Scientist: An arginine stands out at this site, a charged residue on a strand beside a hydrophobic patch. It belongs to a PemK-like plasmid maintenance toxin from Pseudomonadota, the target of a 65-residue minibinder.

The target sequence is: MLPTEPKVGWVFRYSYLWHWQHLEGREEGDKDRPALVLAIVETTEDGTPAVRVLPVTHTPPSDPGDAIEIPPATKRRLGLDDERSWIVLTESNRFVWPGPDVRPIDTETGYLGPLPPALFEEIKRRFVELARGQRHRATARSE

The starting binder is: MKKYTIDELVDILIKAKDSGDEKKFREAFDLLFPEFLENGNSEEVLKSLQKLSEKFGPGYIKIIQ

How do they meet?

Colleague: Every structure and outcome here is a computed prediction, untested by experiment. The binder's second helix sets Phe33 against target Ala39, Val41, Phe127 and that arginine, Arg52. A short binder strand also pairs with the target's backbone at Ile40 and Glu42.

Scientist: Is predicted binding enhanced by F33M with Y60K?

Colleague: No, diminished, and the design has no reliable docked position. Methionine replaces the binder's Phe33 ring with a flexible chain, while lysine replaces Tyr60, a loop residue that rests on target Glu45 and forms a backbone hydrogen bond with target Thr44. Losing either ring could be responsible.

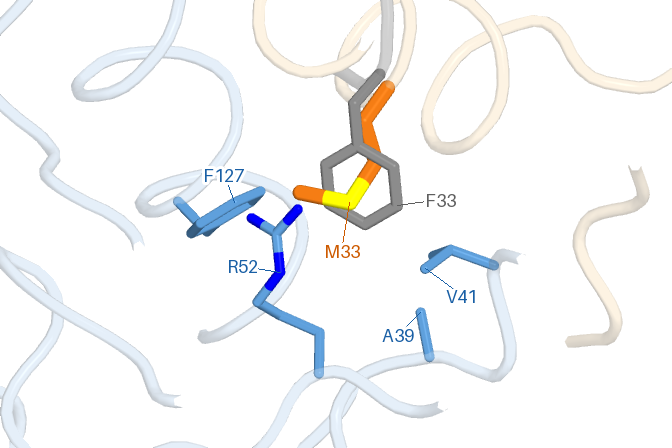
F33M beside target Ala39, Val41, Arg52 and Phe127, with the old side chain gray, the new one orange and target residues blue. Only one of the repeated predictions is pictured each time, with dashes for its possible hydrogen bonds; a bond that most other predictions lack is treated as absent in the text.

Scientist: Is the design with D30E and E35P expected to bind more strongly than the start?

Colleague: No, more weakly. In the binder's second helix, Asp30 and Glu35 form salt bridges with target Arg52 and Arg132, respectively. The variant cannot be placed with confidence. Proline removes a charge and can distort a helix, so I suspect E35P, though this pair cannot establish that.

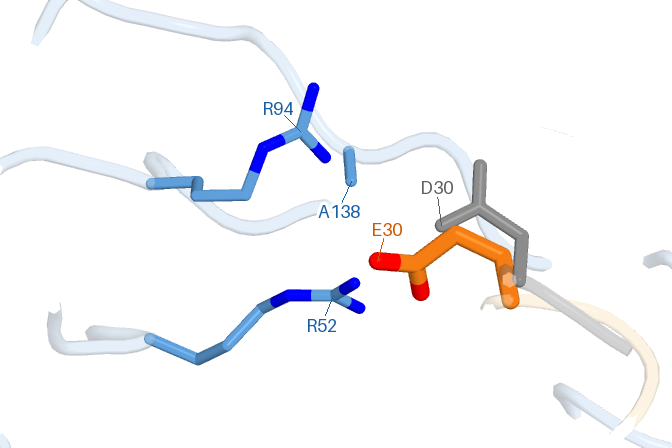
D30E laid onto the earlier design's pose, near target Arg52, Arg94 and Ala138.

Scientist: Does I63E enhance predicted binding?

Colleague: No, it reduces it. Ile63, on the binder's strand, lies against target Val41, and with glutamate there the docking becomes uncertain. Putting a charge against a nonpolar side chain probably costs hydration with little in return.

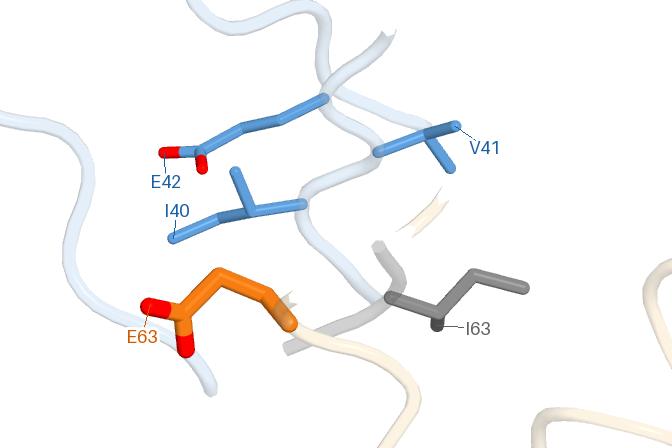
I63E overlaid on the earlier pose, with target Ile40, Val41 and Glu42.

Scientist: Is modelled binding enhanced by D30I and I64K?

Colleague: No, diminished, with no dependable pose. D30I removes the acid that pairs with target Arg52. Binder Ile64 meets target Ile40 through both a backbone hydrogen bond and nonpolar contact; lysine could keep the bond but seems a poorer match for that surface. Either mutation may matter.

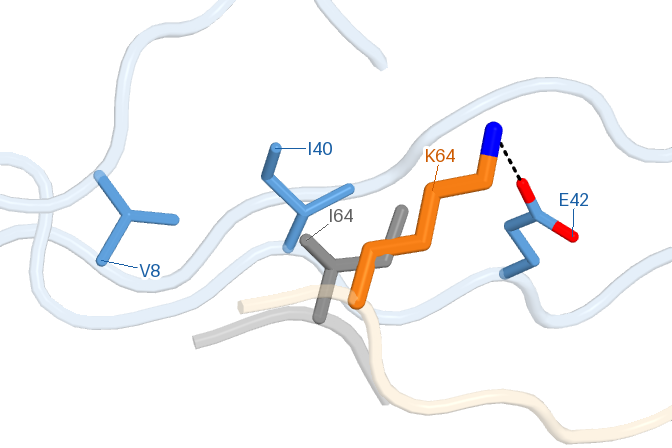
I64K with target Val8, Ile40 and Glu42.

Scientist: Do F33Y and Q65E make a stronger predicted binder?

Colleague: No, a weaker one, whose placement is unresolved. Tyrosine adds a hydroxyl to binder Phe33, which may be hard to satisfy among target Ala39, Val41 and Phe127. The binder's terminal Gln65 only grazes target Val8 and Lys124, but its new charge could also contribute.

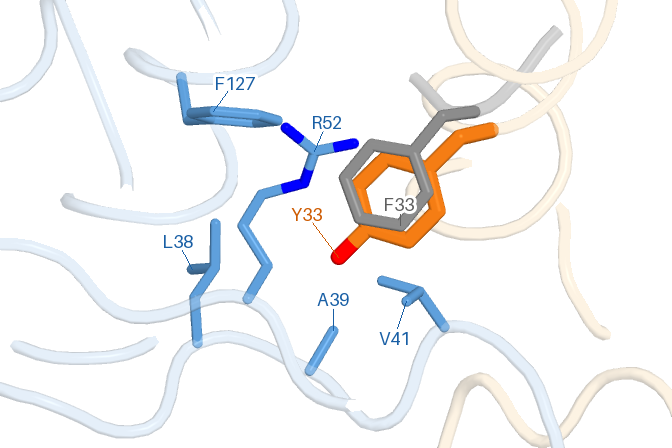
F33Y among target Leu38, Ala39, Val41, Arg52 and Phe127.

Scientist: Does combining K17S, E35R and N39H enhance computed binding?

Colleague: No, it reduces it, and no convincing complex emerges. The binder gives up Lys17, in its first helix, which pairs with target Glu45, and Glu35, which pairs with target Arg132. Arginine at 35 might repel that partner, which binder Asn39 only brushes. The three effects cannot be separated.

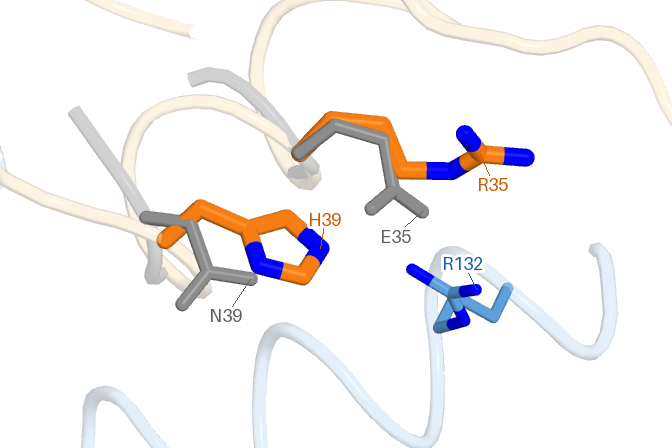
E35R and N39H near target Arg132.

Scientist: Is predicted binding enhanced by E38A with K62R?

Colleague: Yes, enhanced, and this becomes the current lead. In the binder's second helix, Ala38 loses glutamate's salt bridge to target Arg132 but still sits against target Val128. On the binder's strand, Arg62 keeps the backbone hydrogen bond to target Glu42 and adds a salt bridge to it. Arginine's reach may explain the gain, as may alanine's preference for helices.

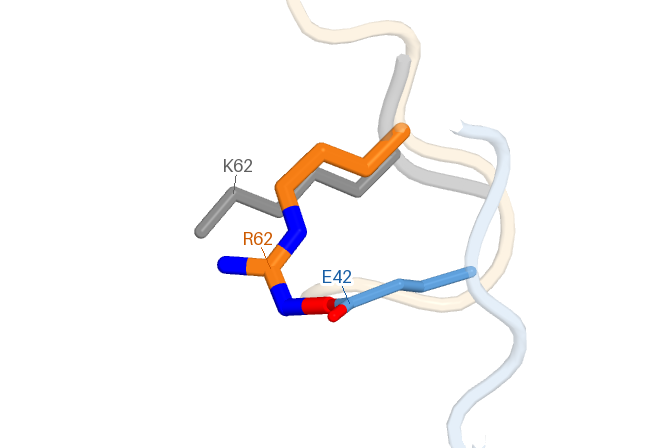
K62R beside target Glu42.

Scientist: With D30E alone added, is the design a stronger predicted binder than the current lead?

Colleague: Yes, stronger, so the mutation is kept. Both acids at binder position 30 form a salt bridge with target Arg52. Glutamate's extra methylene may allow a more comfortable geometry, and it generally suits helices better. That adds to my suspicion of proline in the earlier pair, although the background differs.

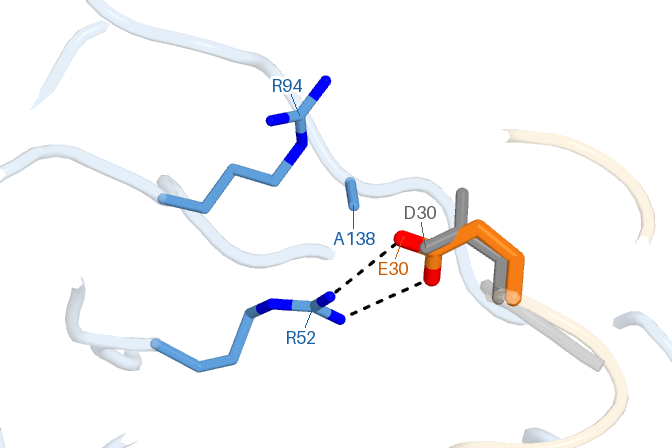
D30E with target Arg52, Arg94 and Ala138.

Scientist: Does S42G enhance modelled binding?

Colleague: No, it is about the same. This binder loop position makes no lasting contact with the target as either serine or glycine. The current lead keeps serine.

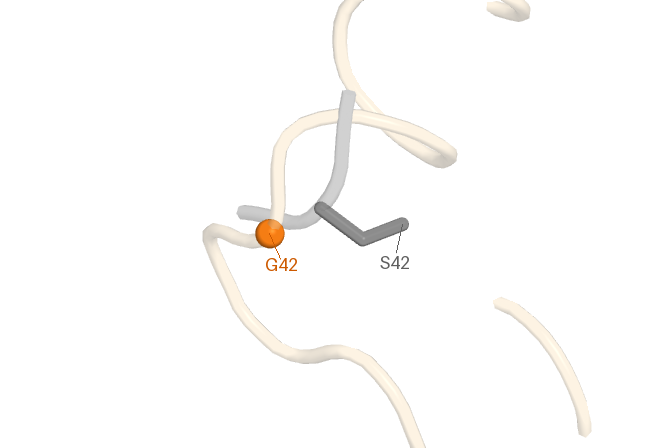
S42G, with no target residue close enough to draw.

Scientist: Is predicted binding enhanced by R26K and F29H?

Colleague: No, greatly diminished. Both sit in the binder's second helix. Arg26 lies near the like charges of target Arg52 and Arg94 and leans on the latter, whereas lysine makes no steady contact. Binder Phe29 rests on target Val41, while histidine only skims that valine and the two arginines. Lost packing may outweigh any relief from repulsion.

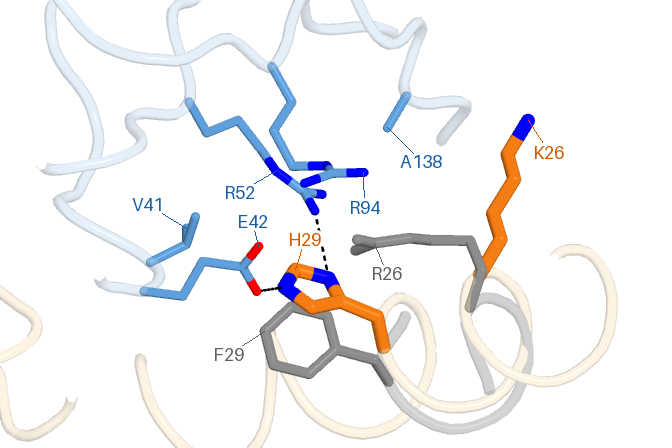
F29H and R26K with target Val41, Glu42, Arg52, Arg94 and Ala138.

Scientist: Is the design with F29Y, P34A and I63V expected to be a stronger binder than the current lead?

Colleague: Yes, stronger, and all three are carried forward. Their own contacts hardly explain it. Binder Tyr29 leaves target Val41 and just brushes target Arg52 and Arg94. Binder Ala34 touches target Val128 and Ala131 more lightly than proline does, and position 63 trades faint contact with target Ile40 and Val41 for faint contact with Ala39 and Ile40.

Elsewhere, binder Leu31 gains packing against target Arg132, and binder Arg26 no longer sits near target Arg52 and Arg94. Perhaps removing proline lets the helix settle differently, but no single mutation can take the credit.

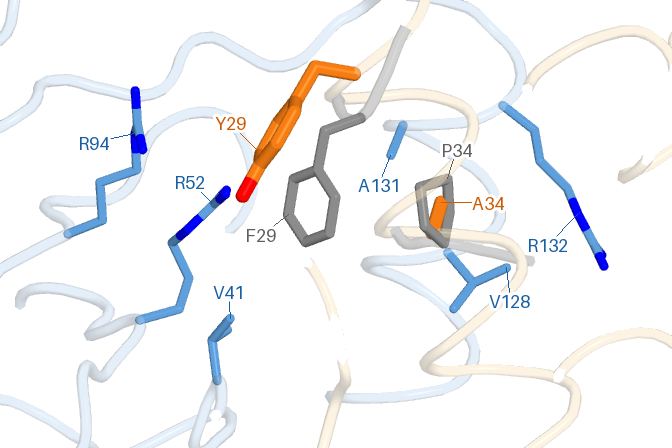
P34A and F29Y with target Val41, Arg52, Arg94, Val128, Ala131 and Arg132.

Scientist: Does F33K enhance predicted binding?

Colleague: No, it reduces it sharply, leaving no trustworthy pose. Binder Phe33 nestles among target Ala39, Val41, Phe127 and Arg52. Lysine would bring a positive charge into a largely nonpolar patch beside another positive charge, which probably compounds the loss of the ring.

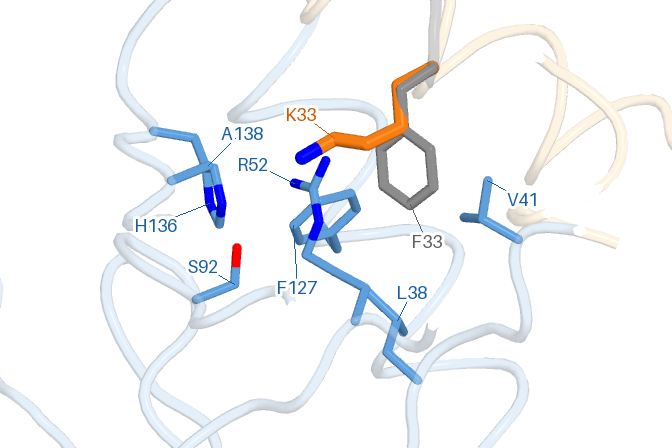
F33K laid onto the earlier pose, with target residues including Val41, Arg52 and Phe127.

Scientist: Is computed binding enhanced by E30D with A38G?

Colleague: No, diminished. Binder position 30 goes from a salt bridge with target Arg52 to a glancing contact, and position 38 nearly loses touch with target Val128. Both mutations shorten side chains and tend to destabilize helices, so either could contribute.

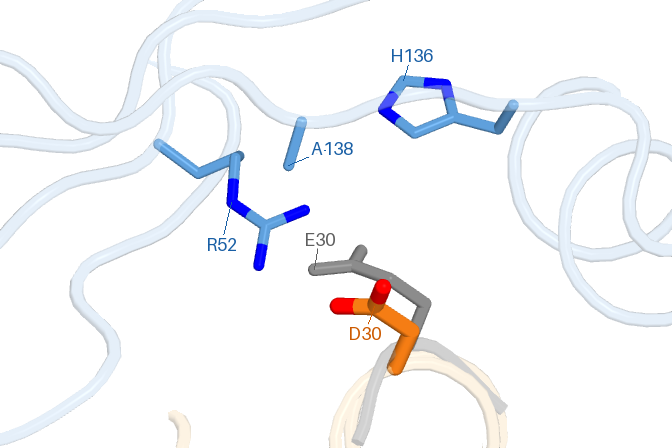
E30D near target Arg52, His136 and Ala138.

Scientist: Do A16S, E30D and N39D give a stronger predicted binder than the current lead?

Colleague: No, a much weaker one. Yet binder Asp30 keeps the salt bridge to target Arg52 this time, and binder Phe33 gains contact with target Leu38. Position 16, in the binder's first helix, has no steady target contact either way, and position 39 loses only a slight touch on target Arg132. These contacts do not account for so large a drop.

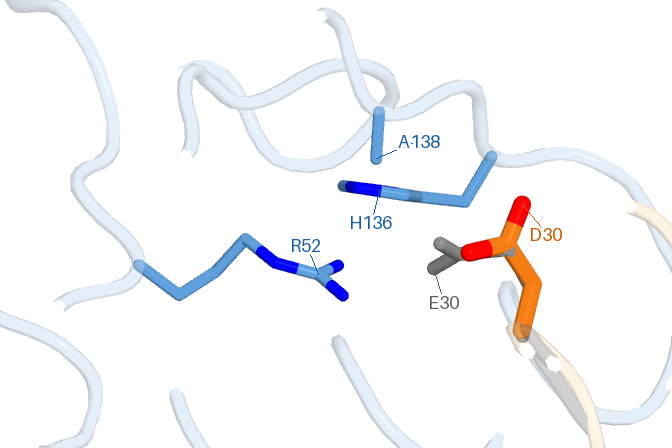
E30D with target Arg52, His136 and Ala138.

Scientist: Does I61M enhance modelled binding?

Colleague: Yes, it enhances it greatly, and it joins the current lead. On the binder's strand, Ile61 scarcely reaches target Val41, whereas Met61 forms a backbone hydrogen bond with target Glu42. Since that bond joins main chains, the side chain presumably helps indirectly. Unbranched methionine may let the strands draw closer.

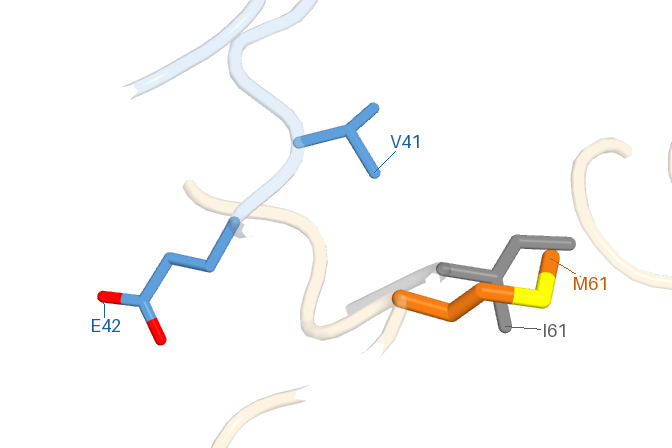
I61M beside target Val41 and Glu42.

Scientist: Is predicted binding enhanced by Y4K?

Colleague: No, essentially unaltered, so the mutation is not kept. Neither residue in this loop near the binder's N-terminus holds a contact with the target. Binder Tyr60 gains packing against target Thr44, without evident benefit.

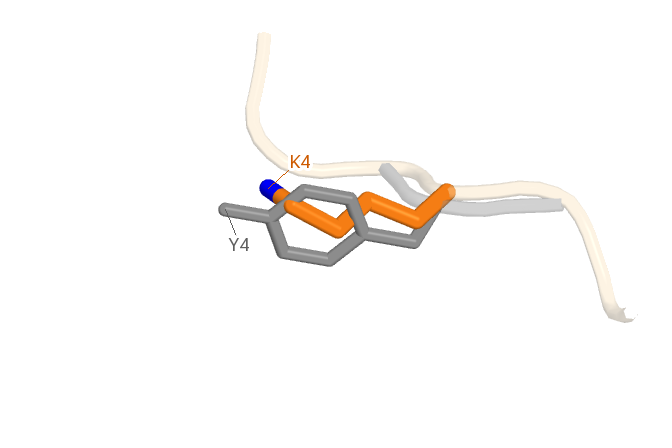
Y4K, with no target residue near enough to draw.

Scientist: Which design comes out best overall?

Colleague: The one carrying F29Y, D30E, P34A, E38A, I61M, K62R and I63V. It is predicted to bind far better than the start, and its interface is modelled with confidence.

Its sequence is: MKKYTIDELVDILIKAKDSGDEKKFREAYELLFAEFLANGNSEEVLKSLQKLSEKFGPGYMRVIQ

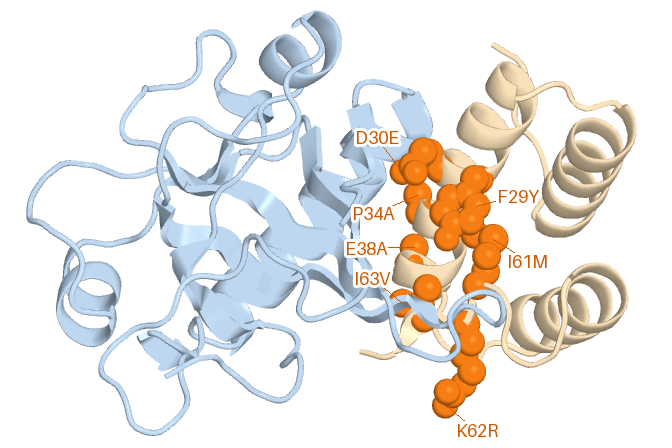
The whole final complex, with the target pale blue, the binder pale orange and side chains that differ from the start as orange spheres.

Scientist: What does this target want from a binder?

Colleague: The predictions favor a helix covering the hydrophobic patch, with a strand paired alongside. On the binder's helix, they favor phenylalanine at 33 against target Ala39, Val41, Arg52 and Phe127. Around it, binder Leu37 covers target Leu38, Lys124, Phe127 and Val128, binder Ala38 meets target Val128, and binder Leu31 meets target Arg132 and Gln134. Acids flank this patch: glutamate, in preference to aspartate, at 30 for target Arg52, and glutamate at 35 for target Arg132.

On the binder's strand, they favor methionine at 61 and arginine at 62, both bonded to the backbone of target Glu42, with the arginine also pairing with its charge. Nonpolar residues suit 63 and 64, beside target Ile40.

The clearest things to avoid are lysine at binder position 33 and glutamate at 63. Methionine or tyrosine at 33, histidine at 29, isoleucine at 30, proline or arginine at 35, glycine at 38 and lysine at 64 also appear in weaker predicted binders, but always with other mutations, so those warnings are less certain.